# A nanobody on the helical face of TusA

The nanobody in this study covered a patch of the sulfurtransferase TusA made up of one helix, the loops beside it and the edge of a neighbouring strand. All structures and outcomes here came from a predictive model, and real binding may differ.

Target sequence: MRDFDLEIDARGLLCPLPVLRLRKRIADLAPGQVACLIADDPAAHVDVPHFCAEAGYTFEGSDDQDDGTAFFVRRG

Starting nanobody: EVQLVESGGGLVQPGRSLTLSCAASGFTVSDNVMGWYRQAPGKQRELVAAIVKKKTYLADSVKGRFTISRDNAKNSIYLQMNSLRPEDTALYYCAAVLKTTHQLYWGQGTQVTVSS

Numbering runs sequentially along each chain and follows no antibody scheme. Residues belong to the binder unless identified as the target's. Each design was made from, and compared with, the parent sequence, meaning the best design up to that point.

## CDR3 over the target helix

The first design combined the CDR3 swaps V97I and H102M. Val97 had rested on the target's helical Val46 and Pro49, while His102 lay along target Phe59, Glu60 and Gly61 in the strand. Predicted affinity fell sharply. The model could not place the nanobody with confidence, so no contacts were available to show which swap was responsible.

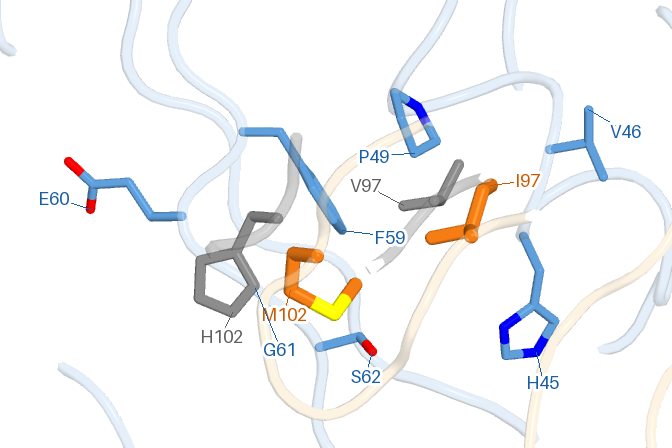
H102M and V97I near target Val46, Pro49 and Phe59, with old side chains gray, new ones orange and target residues blue. Throughout, dashed lines are the polar contacts of just the one model drawn; only those that persist from model to model count as bonds in the text.

V97P came with L104V, replacing the same valine and a CDR3 leucine that had leaned on target His50. Again predicted affinity dropped steeply, and no reliable complex emerged. Proline restricts the backbone and valine has less reach than leucine, so either could have spoiled the fit against the helix.

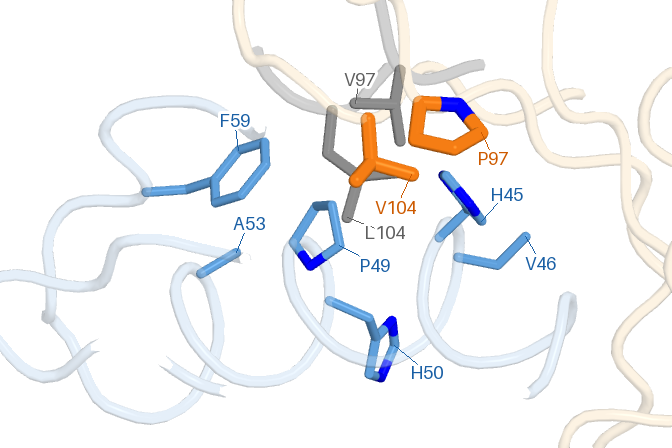
V97P and L104V beside target Val46, Pro49 and His50.

Another design paired K53R with V97F. Lys53, in CDR2, had only grazed target Asp64, whereas Val97 sat directly on the helix. The result was a large fall in predicted affinity and an uncertain placement. Since arginine preserves the charge, crowding by the phenylalanine ring seemed the likelier cause, though the swaps were not separated.

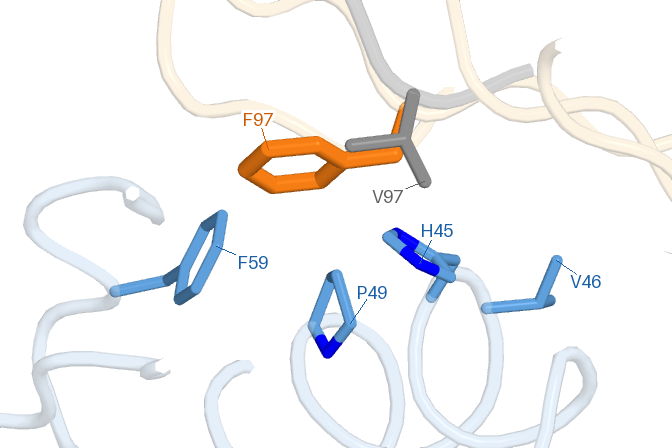
V97F among target His45, Val46, Pro49 and Phe59.

## The loops and strand flanking the helix

The single swap Y57N replaced a CDR2 tyrosine that had lain against target Cys15, in a loop, and target Ala43, near the start of the helix. Predicted affinity fell far below that of the parent sequence. No trustworthy arrangement was found, perhaps because asparagine gave up the ring's packing without supplying a useful interaction in return.

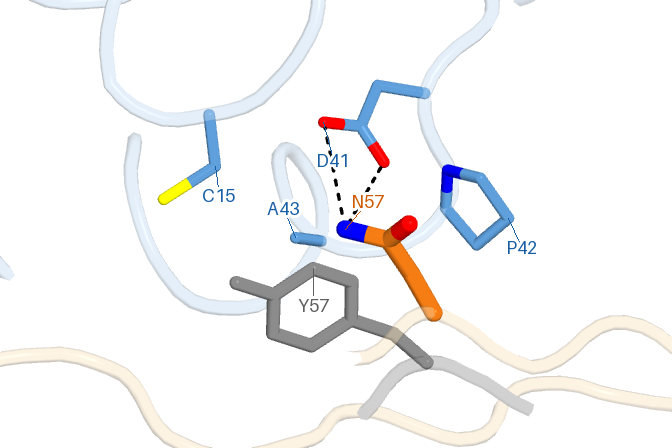
Y57N near target Cys15, Asp41 and Ala43.

On the opposite flank, H102N changed the histidine lying along target Phe59, Glu60 and Gly61. Predicted affinity rose, and this design became the parent sequence. Asn102 still touched target Phe59 and Glu60 and formed a hydrogen bond to the latter's backbone. A strand edge can expose backbone polar groups, which probably suited the small amide.

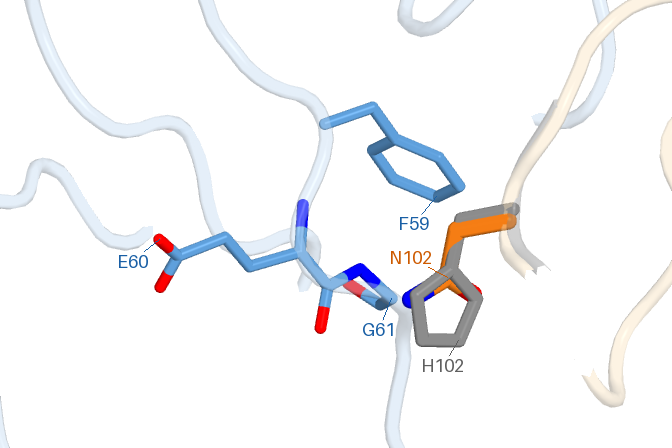
H102N alongside target Phe59, Glu60 and Gly61.

Y57S and L104F then altered the tyrosine on target Cys15 and Ala43 and the leucine on target His50. The pair raised predicted affinity, and both swaps were kept. Ser57 stayed against target Ala43 and hydrogen-bonded to target Asp41, while Phe104 spread across target Pro49, His50 and Ala53. A short hydroxyl plausibly suited the acidic loop residue, and a broad ring the helix surface.

The framework contacts shifted too: Tyr37 gained a hydrogen bond to target Asp47, Leu47 packed against that aspartate, and Arg45 formed a salt bridge with target Glu54. Meanwhile Ala50 lost its packing with target Val46, Asn102 with target Glu60, and Trp106 with target His50. The gain could not be assigned to either swap alone.

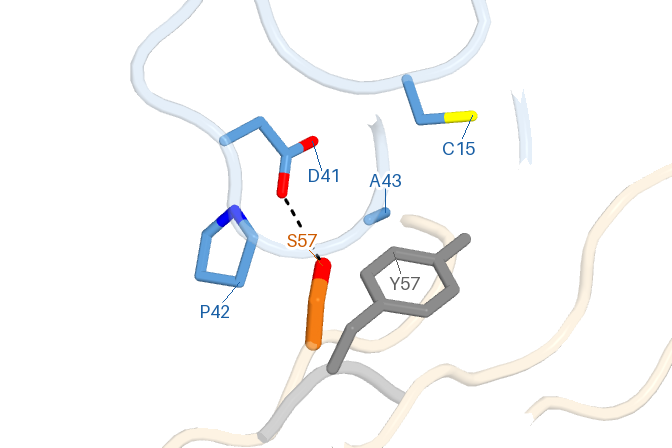
Y57S beside target Cys15, Asp41 and Ala43.

## The CDR2 rim and the CDR3 contacts

K54G and K55R changed neighbouring CDR2 lysines. Lys54 had no lasting contact with TusA, and Lys55 touched target Pro42. Predicted affinity was essentially unchanged, so the parent sequence stayed. Gly54 likewise found no partner and Arg55 met the same proline, suggesting that either long side chain could provide that packing.

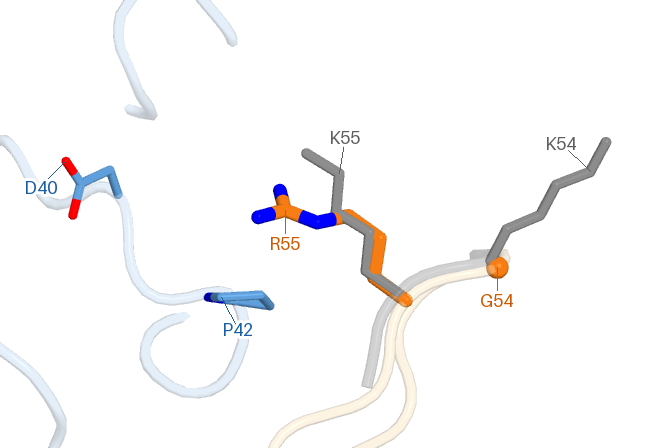
K55R and K54G near target Asp40 and Pro42.

F104V, on its own, replaced the ring spanning target Pro49, His50 and Ala53. Predicted affinity fell. Val104 reached only the proline, and although Trp106 returned to target His50, Arg45 lost its salt bridge and Leu47 its contact with target Asp47. The larger ring therefore appeared to cover the helix better and to support nearby framework contacts.

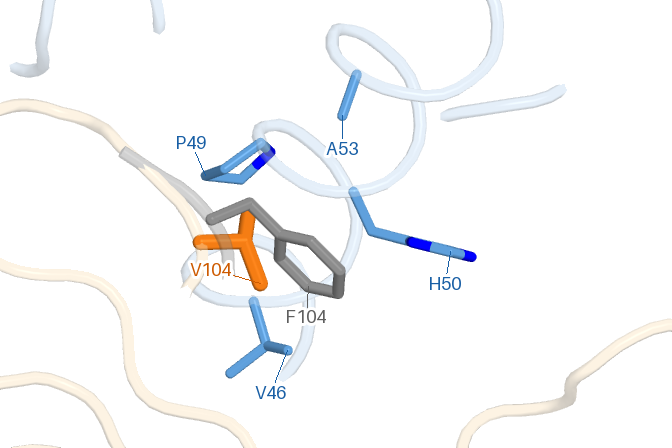
F104V facing target Pro49, His50 and Ala53.

In CDR2, V52A was combined with K53N. Val52 had touched target His45, and in this parent sequence Lys53 formed a salt bridge with target Asp64. Predicted affinity held about level, and neither swap was adopted. Ala52 still reached the histidine, Asn53 merely brushed the aspartate, and Tyr37 lost its hydrogen bond to the backbone of target Val46. The salt bridge may have been worth little, as is common for charges exposed to water.

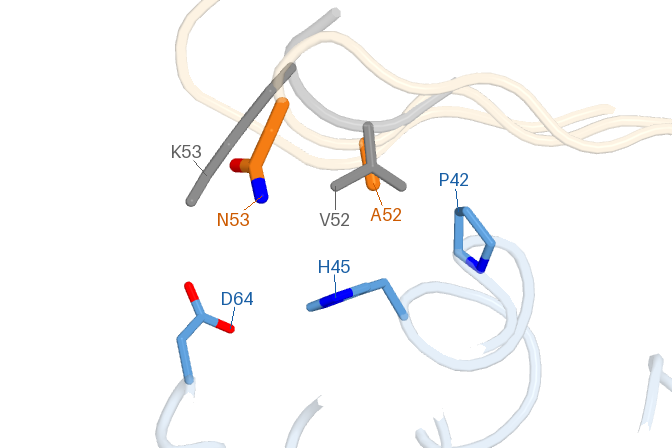
V52A and K53N near target His45 and Asp64.

N102K and F104E replaced the asparagine on target Phe59 and the phenylalanine on the helix. A steep fall in predicted affinity followed, with no dependable binding geometry. Both swaps put charges against largely nonpolar surfaces, where the cost of shedding water may have gone unrepaid.

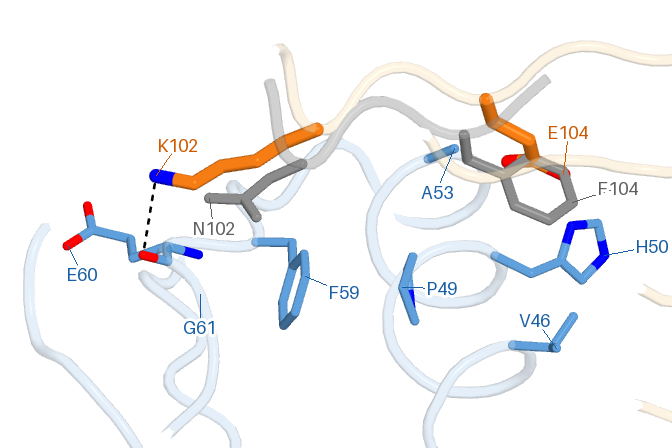
F104E and N102K with target Pro49, His50, Ala53 and Phe59.

The next design carried V52S and N102M, at positions that had contacted target His45 and Phe59, respectively. Its predicted affinity was far lower, and the model settled on no convincing complex. Serine offered less nonpolar surface and methionine lacked the amide, but their separate effects remained unknown.

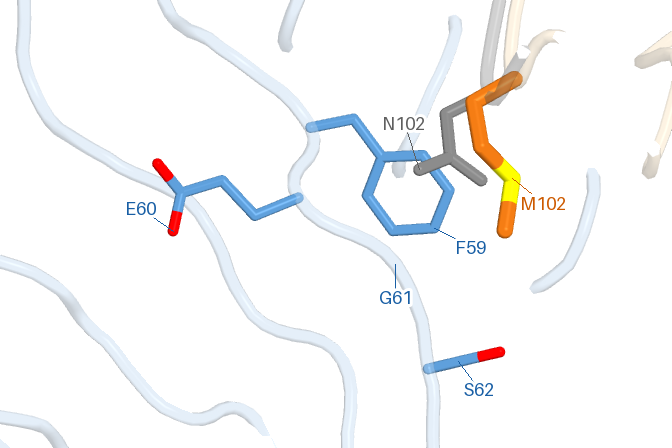
N102M along target Phe59, Glu60, Gly61 and Ser62.

V97M and N102Y changed the valine on target Val46 and Pro49 together with the asparagine on target Phe59. Predicted affinity dropped heavily, leaving the nanobody's position unresolved. Both replacements were larger, so CDR3 may no longer have fitted against the helix and strand.

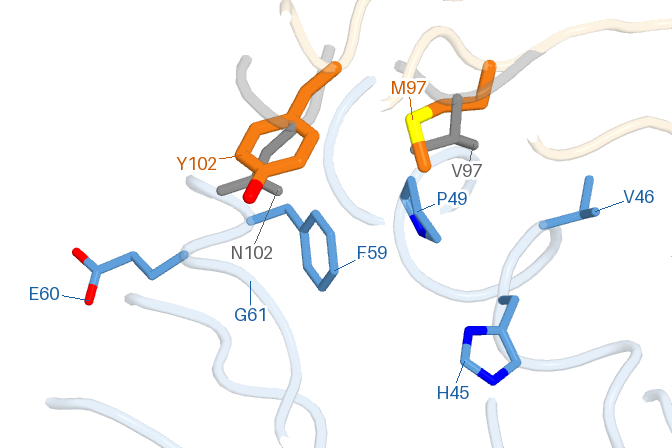
V97M and N102Y near target Val46, Pro49 and Phe59.

K53H and F104K exchanged the lysine paired with target Asp64 and the ring over target Pro49, His50 and Ala53. Here too predicted affinity fell greatly, and the new contacts could not be read reliably. Because an earlier design had tolerated losing the Lys53 salt bridge, the charged, flexible Lys104 was the stronger suspect.

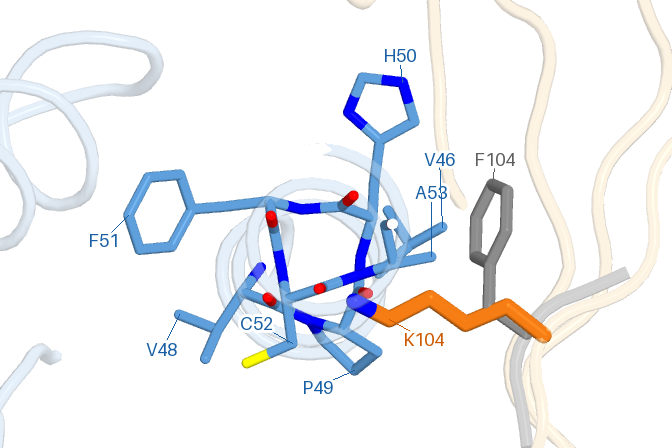
F104K, overlaid on the parent sequence's pose, near target Pro49, His50 and Ala53.

S57F was joined with F104V, replacing the serine bonded to target Asp41 and, once more, the ring on the helix. Predicted affinity fell sharply. Phe57 touched target Cys15 and Ala43 but could not make serine's hydrogen bond. Val104 brought the same contact changes as before, and Tyr37 also lost its bond to the backbone of target Val46. F104V alone had cost less in the same parent sequence, which pointed to an added penalty from Phe57, possibly through the missing hydroxyl.

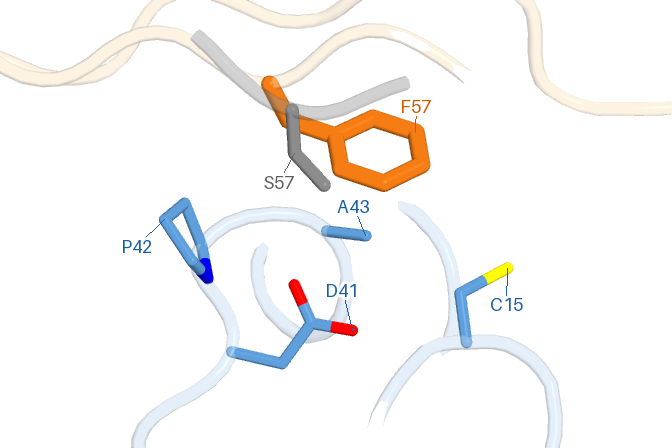
S57F next to target Cys15, Asp41 and Ala43.

## CDR1 and the surrounding interface

V33P and K53G changed a CDR1 valine resting on target His45 and Val46 and the lysine bridged to target Asp64. Predicted affinity rose, and both swaps entered the parent sequence. Pro33 touched only the histidine, and Gly53 made no persistent contact. Leu47 and Val97 drew away from target Val46, and Tyr37 lost its hydrogen bond to that residue's backbone. These losses did not explain the gain, though proline or glycine might have favored a better loop shape.

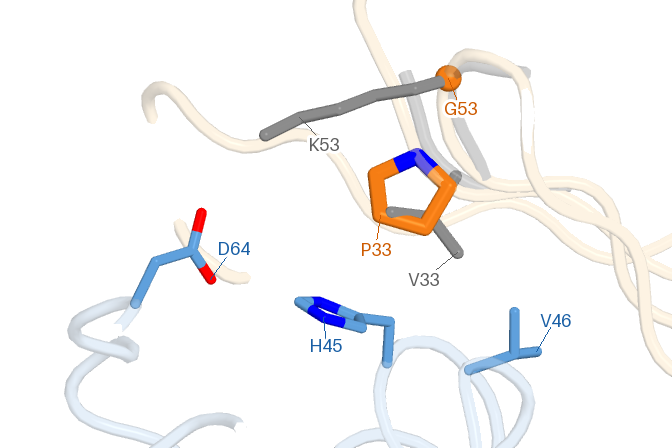
V33P and K53G with target His45, Val46 and Asp64.

S57F was then paired with V97I. Ser57 had engaged target Asp41 and Ala43, and Val97 now touched only target Pro49. The swaps lowered predicted affinity. Phe57 again traded the hydrogen bond for contact with target Cys15, while Ile97 kept the proline and reached target Phe59. Trp106 regained target His50, and Ala50 left target Ala43. The extra packing apparently did not make up for the lost polar bond, although isoleucine may have carried its own cost.

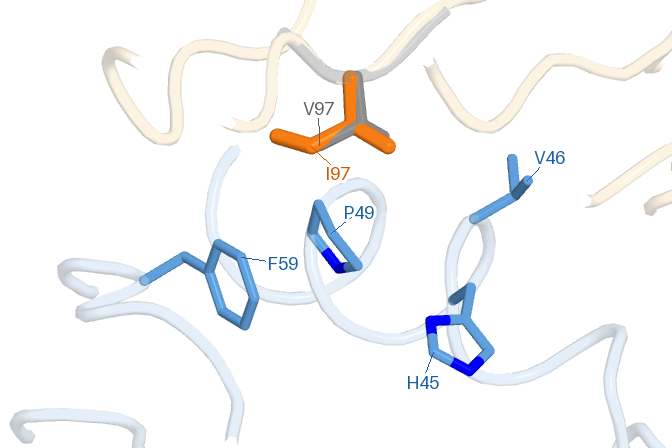
V97I among target His45, Val46, Pro49 and Phe59.

P33H and N102R replaced the proline on target His45 and the asparagine on target Phe59. Predicted affinity went down, and the parent sequence was retained. His33 kept the histidine contact, while Arg102 stretched along target Phe59, Glu60 and Gly61 and came close to target Arg2. Repulsion between the arginines, loss of proline's rigidity, or both could have accounted for the fall.

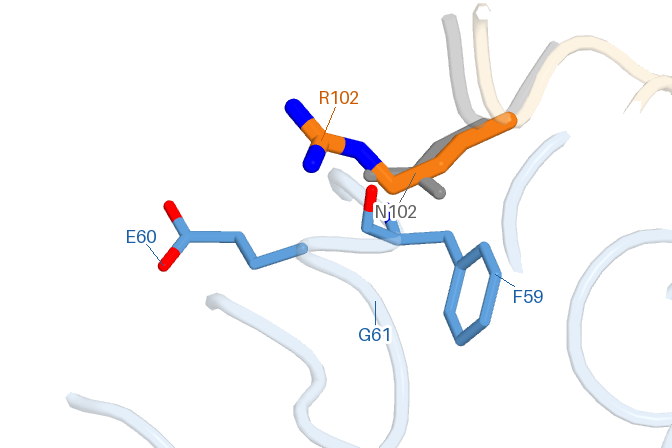
N102R alongside target Phe59, Glu60 and Gly61.

## The whole interface

The best design carried V33P, K53G, Y57S, H102N and L104F. Its predicted affinity was far above that of the starting nanobody, and its interface was modelled with confidence.

Final nanobody: EVQLVESGGGLVQPGRSLTLSCAASGFTVSDNPMGWYRQAPGKQRELVAAIVGKKTSLADSVKGRFTISRDNAKNSIYLQMNSLRPEDTALYYCAAVLKTTNQFYWGQGTQVTVSS

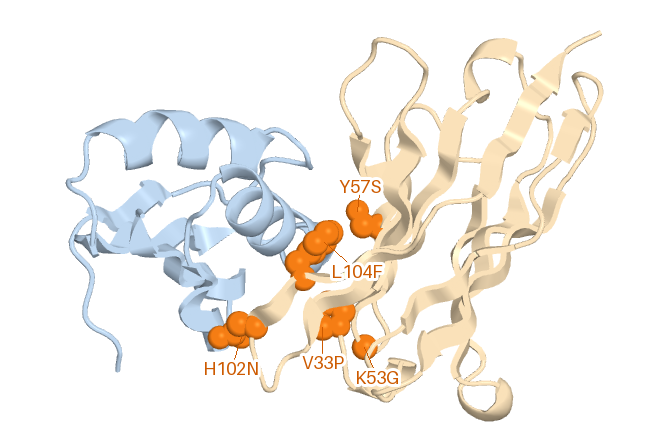
The final complex, with TusA pale blue, the nanobody pale orange and side chains that differ from the start as orange spheres.

The predictions favored nonpolar cover for the TusA helix, supported by well-placed polar groups. Phe104 lay over target Pro49, His50 and Ala53, Val97 met the same proline, and Pro33 and Val52 touched target His45. The framework shared the work: Tyr37 packed against target Val46 and His50 and bonded to target Asp47, Leu47 and Ala50 covered target Ala43, and Arg45 engaged target His50 and Glu54.

On the flanks, the preference was for particular small polar residues: Ser57 beside target Asp41 and Asn102 at the strand. Polarity alone was not enough, since asparagine at 57 fared badly. Positions 53 to 55 appeared more forgiving.

The predictions argued against valine or a charge at 104, phenylalanine at 57, long or bulky side chains at 102, and replacing Val97. Most of these cautions, including all the evidence at 97, came from paired swaps, so they were less certain than the isolated preferences for phenylalanine over valine at 104 and asparagine over histidine at 102.